Student: The target is a methyltransferase domain-containing protein.

Target sequence: MQPSVTGAAAGQVSPTAEATEDSIMASSRDHWDETYRTKAETLVSWYQPSPERSLALIGSVAPSRSAGIIDIGGGASRLIDGLLAEGYGDLTVLDISTVALDRAKARLGPRAETVNWIAADIARWRPSRIWDVWHDRAVFHFLTERPAQEAYIAALMQATRAGSAVVIATFAPTGPERCSGLPVQRYDASALAARLGADFELVAQAEEAHVTPAGATQDFQYGVFRRR

Starting nanobody: QVQLVESGGGLVQAGGSLRLSCAASGFISGVLASAWYRQAPGKQRELVAAILSLGIKNYADFVKGRFTISRGNAKNTVYLQMNSLSVEDTAVYYCATLGKDRLGRFPIYWGQGTQVTVSS

Co-folded model of the target and the binder:
């Protein structure tokens, strides 16, 4: 049992030891704000200078430049830069950390005005529209407790329609059990499919050996789904 | 090490057809997706069509039912059947495959491109 930032006190629906769900989510925001306030963007372990796999995958599932794309937890990611460069015109970035979002806006300069920015906790957010692509790299796996996972899936259901594409990358079963000092739930693609449920058809899967800025390897899996 | 090689480009009159082929010079495992992109002079590269590992196909809006992506019996062979071509289809066409290398990394393999020129 460890000091957790997501999840549990004794008697929780799944595992351990913490404050109410709302209080855990607020602690998560504070953790991420402090992480981004104190570390350069290029030094976080998940940094990719060019997120070529996500760009290629999004292009494969959303060939029209008019596709609505949301990047969950994308505030510290260069994916938004690549999507803008490829000519997508309906882009949304959601992140719990306003520090991360403010850095991205500053980096993009005037181009940031063409992006929809949402500062929210994914586990408490209620989508107000539908997107053609939902992209999540390394956010869902921080949701180690069933209620938070269910809230995420409810938002995902509300934010998608039949034919929408869903890309979710997590640490693979061979990857680390912690990310940024926080526990994670690891998945292979079939386990992720089972967790998301029957409304999401697995249409592609892969594993990736990500090399951190410090040179370590973190194994990721990608699950690609079509909303039924 | 592994190279993708496109073939089947050339000069064709508007209204005509071409079939592009893409073959890998060696084995690529764990293919997640294969795709055709195109780039006209002075324009950004754009996706034309993609086929995902379980057979789902996606097309850019400009295709309008005229093109068909397919996979050959060999795992790393990809085709693009292009019908009802117009001058706006003139471009260099590139094959791309997102697949696993020997080290477990997941690079994008690119071909060198094949020219398609549609004359009016």
């Amino acid at each position: 049992m460890q000091p957790s930032v997501t999840g549990a006190a004794a008697g929780q629906v799944s595992p351990t030891a913490e404050a109410t769900e709302d209080s855990i989510m607020a602690s998560s925001r504070d953790h991420w704000d402090e992480t981004y306030r104190t570390k350069a963007e290029t030094l976080v372990s998940w940094y990719q200078p060019s997120p070529e796999r996500s760009l290629a995958l999004i292009g494969s599932v959303a060939p029209s430049r008019s596709a609505g794309i949301i990047d969950i937890g994308g505030g510290a990611s260069r994916l938004i830069d690549g999507l803008l460069a490829e000519g997508y015109g309906d882009l949304t970035v959601l992140d719990i950390s306003t520090v991360a979002l403010d850095r991205a806006k500053a980096r993009l300069g005037p181009r940031a005005e063409t992006v929809n920015w949402i500062a929210a906790d994914i586990a408490r957010w209620r989508p107000s529209r539908i997107w053609d692509v939902w992209h999540d790299r390394a956010v869902f796996h921080f949701l180690t407790e069933r209620p938070a996972q269910e809230a995420y899936i409810a938002a995902l259901m509300q934010a998608t329609r039949a034919g929408s594409a869903v890309v979710i990358a997590t640490f693979a079963p061979t990857g680390p059990e912690r990310c940024s000092g926080l526990p994670v739930q690891r998945y292979d693609a079939s386990a992720l499919a089972a967790r998301l449920g029957a409304d999401f058809e697995l249409v592609a899967q892969a594993e990736e050996a990500h090399v951190t800025p410090a040179g370590a390897t973190q194994d990721f899996q990608y699950g690609v789904f079509r909303r039924r | 090490q592994v190279q993708l090689v496109e073939s089947g480009g050339g000069l064709v009159q508007a209204g005509g057809s071409l079939r592009l082929s893409c073959a890998a010079s060696g084995f690529i495992s764990g293919v997640l997706a294969s795709a055709w992109y195109r780039q006209a002079p002075g324009k950004q590269r754009e996706l034309v069509a993609a086929i995902l590992s379980l057979g789902i196909k996606n097309y850019a809006d400009f295709v309008k039912g005229r093109f068909t992506i397919s996979r050959g019996n060999a795992k790393n062979t990809v085709y693009l059947q292009m019908n009802s071509l117009s001058v706006e289809d003139t471009a260099v066409y590139y094959c791309a495959t997102l697949g696993k290398d020997r080290l477990g990394r997941f690079p994008i393999y690119w071909g060198q491109g094949t020219q398609v020129t549609v004359s009016s």

Tutor: The structures and binding effects here are model predictions, so experiments might show something different.

Student: Numbering each chain sequentially, the first mutant is L54E in the binder's CDR2, where the leucine rests against the target's V203. What happens?

Tutor: L54E is predicted to weaken binding greatly. The mutant cannot be placed reliably on the target, so there are no new contacts to describe. A likely reason is that a charged glutamate sheds water at a high cost beside a nonpolar valine. The starting design remains the template, meaning the best design so far, on which each mutant is built.

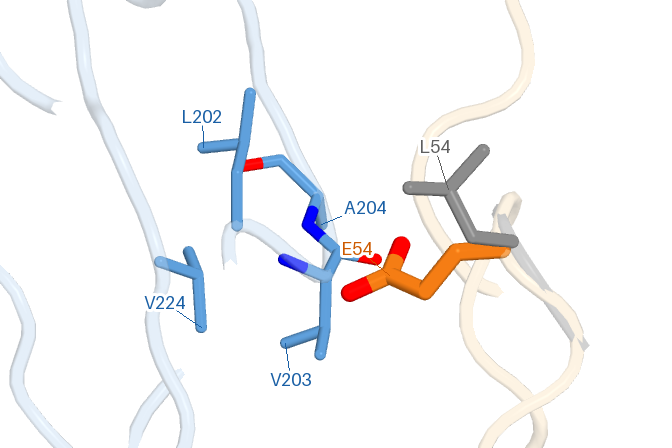
L54E overlaid on the template's pose near target residues L202, V203, A204 and V224, with the old side chain in gray, the new one in orange and the target's residues in blue. Throughout, dashed lines are the polar contacts of just the one model drawn; the text follows the consensus of the predictions, so the two can differ.

Student: Next door, the binder's S53 only grazes the target's V203, A204 and Q205. How does S53V fare?

Tutor: It is computed to be strongly unfavorable, and the template stays. No dependable bound structure emerges, but valine's branched side chain may crowd this target strand, and it lacks serine's hydroxyl for hydrogen bonding.

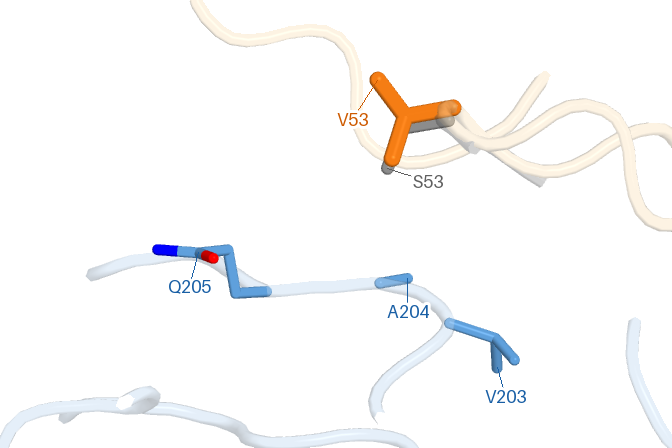
S53V overlaid on the template's pose, with target residues V203, A204 and Q205.

Student: And S53L, which puts leucine in place of that same serine?

Tutor: That is also predicted to be very harmful, with no trustworthy placement, so serine stays. Leucine branches farther from the backbone than valine, so the branch point alone is an unlikely explanation. Added bulk or the missing hydroxyl would fit both mutants.

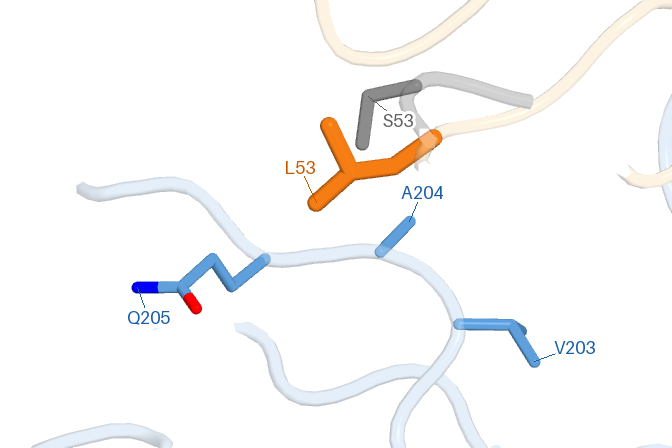
S53L superimposed on the template's pose beside target residues V203, A204 and Q205.

Student: In CDR3, the binder's G104 makes slight contact with the target's E207, E208 and A209. What does G104A do?

Tutor: The added methyl group is predicted to weaken binding sharply, and glycine is kept. The mutant's position on the target is uncertain, and such light contacts do not explain the loss. Glycine allows backbone angles that strain other residues, so the loop may need it to hold its shape.

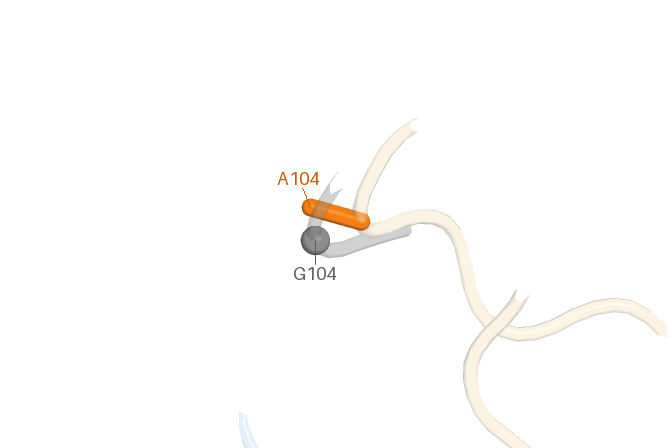
G104A in close-up, with no target residue near enough to be drawn.

Student: Back in CDR2, the binder's I56 lies against the target's V203 and R226. What about I56E?

Tutor: This mutation is computed to be strongly favorable, and the mutant becomes the template. E56 keeps the contact with V203 and forms a salt bridge with R226, while the binder's N58 gains a hydrogen bond to the same arginine. Glutamate probably suits both target neighbors, offering its carbon stem to the valine and its negative tip to the arginine. At binder position 54, the replaced leucine had no such positive partner.

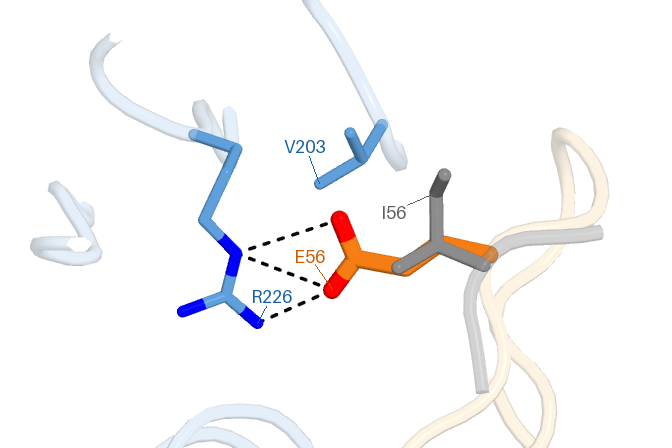
I56E with target residues V203 and R226.

Student: The binder's N58 now hydrogen-bonds to the target's R226 and the backbone of S60, and it touches P63. How does N58R compare?

Tutor: It is predicted to be very harmful, so asparagine stays. R58 hydrogen-bonds to the backbone of the target's V61 and lies against V61 and P63, and the binder's L52 also gains contact with V61. However, the bonds to S60 and R226 are gone. Losing them, and bringing a positive charge near R226, probably outweighs the new contacts.

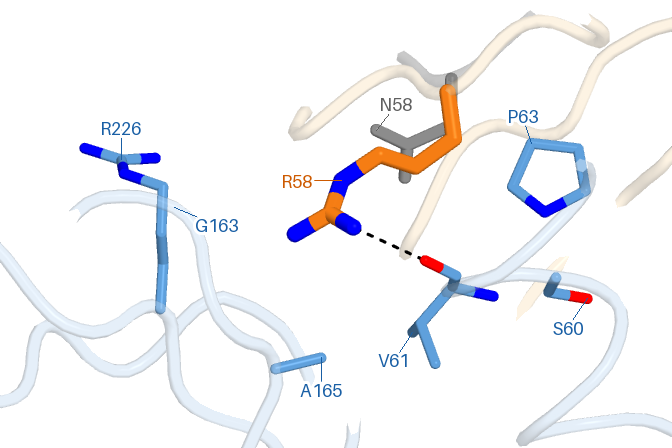
N58R among target residues including S60, V61, P63 and R226.

Student: F106 in the binder's CDR3 sits against the target's R53, A206, E207 and E208. What is the prediction for F106K?

Tutor: Lysine there is computed to be highly unfavorable and is not carried forward. No reliable complex is predicted. Although the target's glutamates might attract a lysine, R53 could repel it, and much of the ring's nonpolar surface is lost.

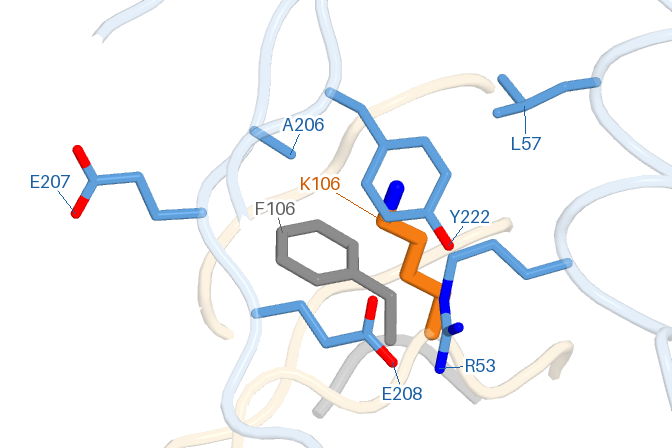
F106K overlaid on the template's pose, with target residues R53, L57, A206, E207, E208 and Y222.

Student: Its neighbor in the binder, R105, just brushes the target's A209. What comes of R105L?

Tutor: R105L is predicted to weaken binding severely, leaving the template unchanged. The mutant has no convincing placement, and the faint original contact does not account for that. Arginine may support the loop's conformation or complement the target's acidic residues from a distance.

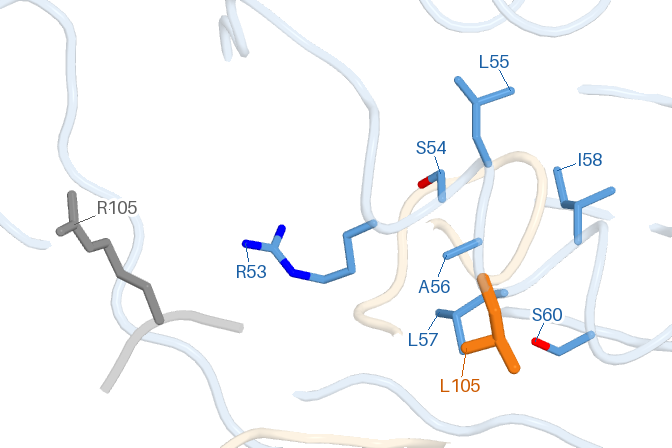
R105L superimposed on the template's pose, with target residues including R53, A56, L57 and S60.

Student: Farther along CDR3, the binder's I108 contacts E52 and A56 on a target helix. How does I108K do?

Tutor: It is predicted to be very harmful and is set aside. A salt bridge to E52 is conceivable, but there is no reliable bound structure to support one. The position probably needs nonpolar contact with the helix, which a charged lysine supplies poorly.

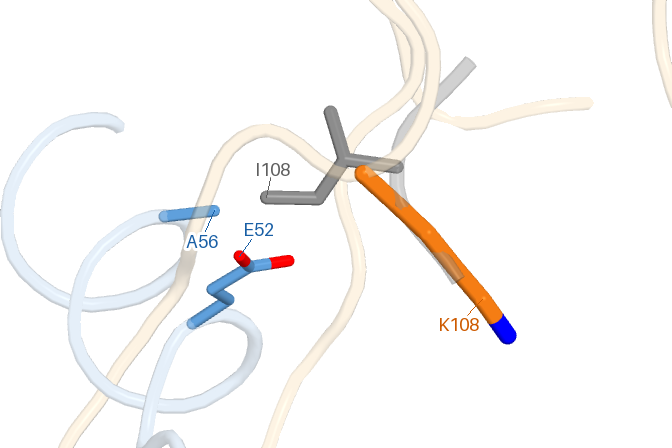
I108K overlaid on the template's pose beside target residues E52 and A56.

Student: What about I108L, at the same spot beside the target's E52 and A56?

Tutor: Leucine is predicted to strengthen binding, so the template now carries I56E/I108L. L108 rests on A56, though its contact with E52 recedes. Elsewhere, the binder's L98 gains contact with A56, and its K100 hydrogen-bonds to the backbone of the target's E207, while its F106 loses contact with E207. Leucine is as large and about as nonpolar as isoleucine, so its different branching may let CDR3 settle better against the helix.

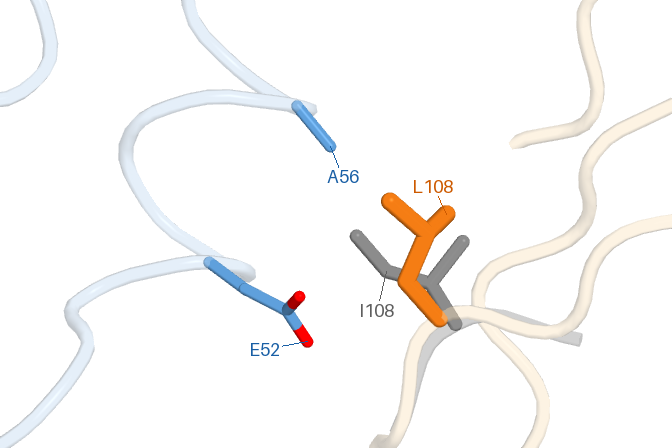
I108L with target residues E52 and A56.

Student: In this template, the binder's F106 lies against the target's A206 and E208. What does F106L do?

Tutor: It is predicted to be helpful and joins the template. L106 keeps both contacts, adds the target's R53 and Y222, and hydrogen-bonds to R53 through its own backbone. The binder's S53 also settles against the target's A204, while the contacts just gained by L98 and K100 are lost. Taken with F106K, this suggests a site that favors a nonpolar side chain and accommodates leucine better than a rigid ring.

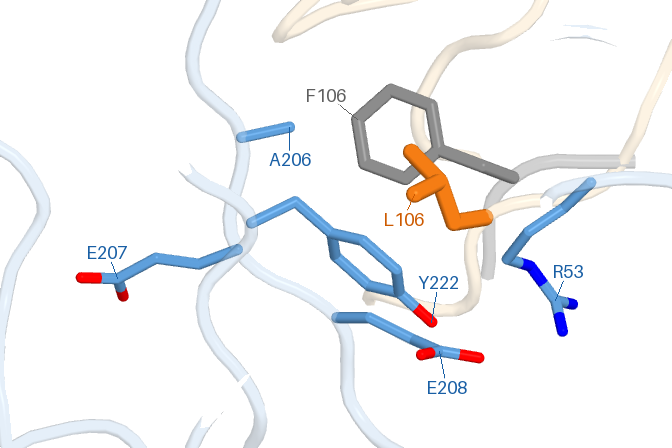
F106L with target residues R53, A206, E207, E208 and Y222.

Student: The binder's L52, in CDR2, touches the target's V61 and V203. How does L52V turn out?

Tutor: It is predicted to be harmless but no real gain, so the template keeps leucine. V52 holds on to V203 and trades V61 for A204, and the binder's L98 loses contact with the target's L57. One nonpolar arrangement seems to serve about as well as the other.

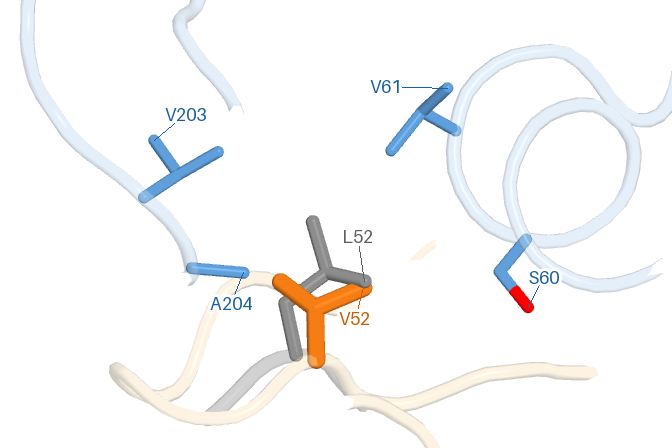
L52V with target residues S60, V61, V203 and A204.

Student: Y59, also in the binder's CDR2, has only a glancing contact with the target's P63. And Y59N?

Tutor: That is computed to be essentially neutral, and the template stays. N59 meets P63 just as lightly, which suggests that the aromatic ring adds little to the interface.

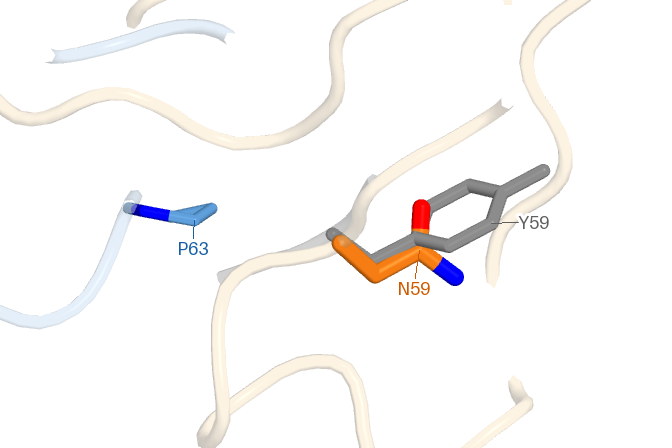
Y59N beside target residue P63.

Student: The binder's R105 now skims the target's E208 and A209. What happens with R105M?

Tutor: Methionine is computed to be strongly unfavorable, so arginine remains. As with R105L, the bound arrangement is uncertain and the contacts offer little explanation. A long, flexible side chain is evidently not enough, so arginine's charge or hydrogen bonding may be what matters.

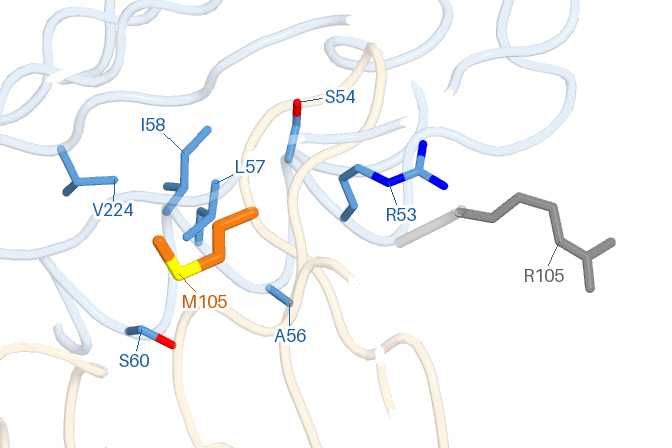
R105M overlaid on the template's pose, with target residues including R53, A56, L57, S60 and V224.

Student: In CDR1, the binder's A33 scarcely reaches the target's S60. What does A33V change?

Tutor: It is predicted to leave binding about the same and is not adopted. V33 sits more firmly against S60, but the binder's L47 loses contact with the target's G59, and its N58 with the target's P63. The gain and losses may cancel.

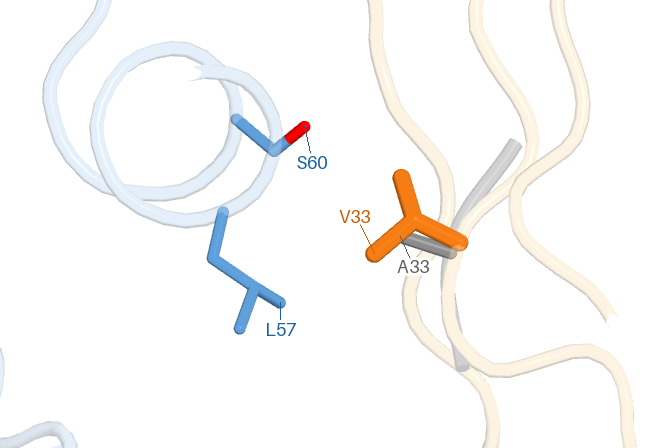
A33V with target residues L57 and S60.

Student: Which design ranks highest overall?

Tutor: The one carrying I56E/F106L/I108L, which is predicted to bind far more strongly than the start and has a confidently modelled interface.

Final sequence: QVQLVESGGGLVQAGGSLRLSCAASGFISGVLASAWYRQAPGKQRELVAAILSLGEKNYADFVKGRFTISRGNAKNTVYLQMNSLSVEDTAVYYCATLGKDRLGRLPLYWGQGTQVTVSS

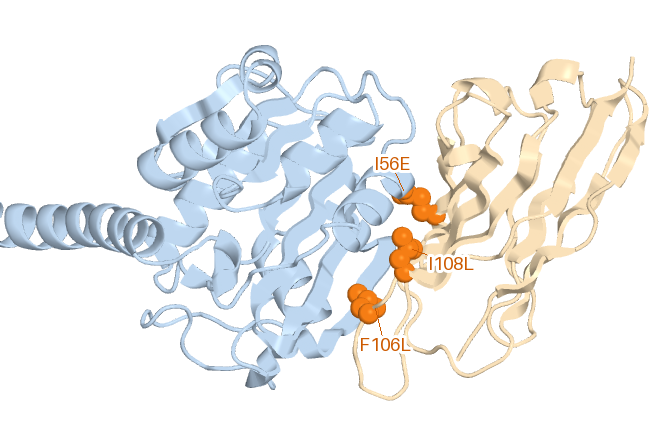
The whole final complex, with the target in pale blue, the binder in pale orange and the side chains of I56E/F106L/I108L as orange spheres.

Student: So what does this target want from a binder?

Tutor: The predictions favor nonpolar side chains over its helices and strands, with polar groups where they have partners. In the binder's CDR2, that means L54 against the target's L202, V203 and A204, with leucine or valine at 52. Beside them, the binder's E56 forms a salt bridge with the target's R226, and its N58 links that arginine to the backbone of S60.

In CDR3, leucine is favored at 106, against the target's R53, A206, E208 and Y222, and at 108, against E52 and A56 in the final model. The binder's L32, Q44, L47, A50 and L98 also contact the target, though no mutant tests them.

The predictions also favor keeping the binder's S53, G104 and R105, despite their light initial contacts. In the final model, S53 hydrogen-bonds to the backbone of the target's Q205, and G104 pairs backbone to backbone with the target's A209. Binder positions 33 and 59 look more tolerant. The changes predicted to be worth avoiding are glutamate at 54, lysine at 106 or 108, arginine at 58, added bulk at 53 or 104, and a nonpolar replacement for R105.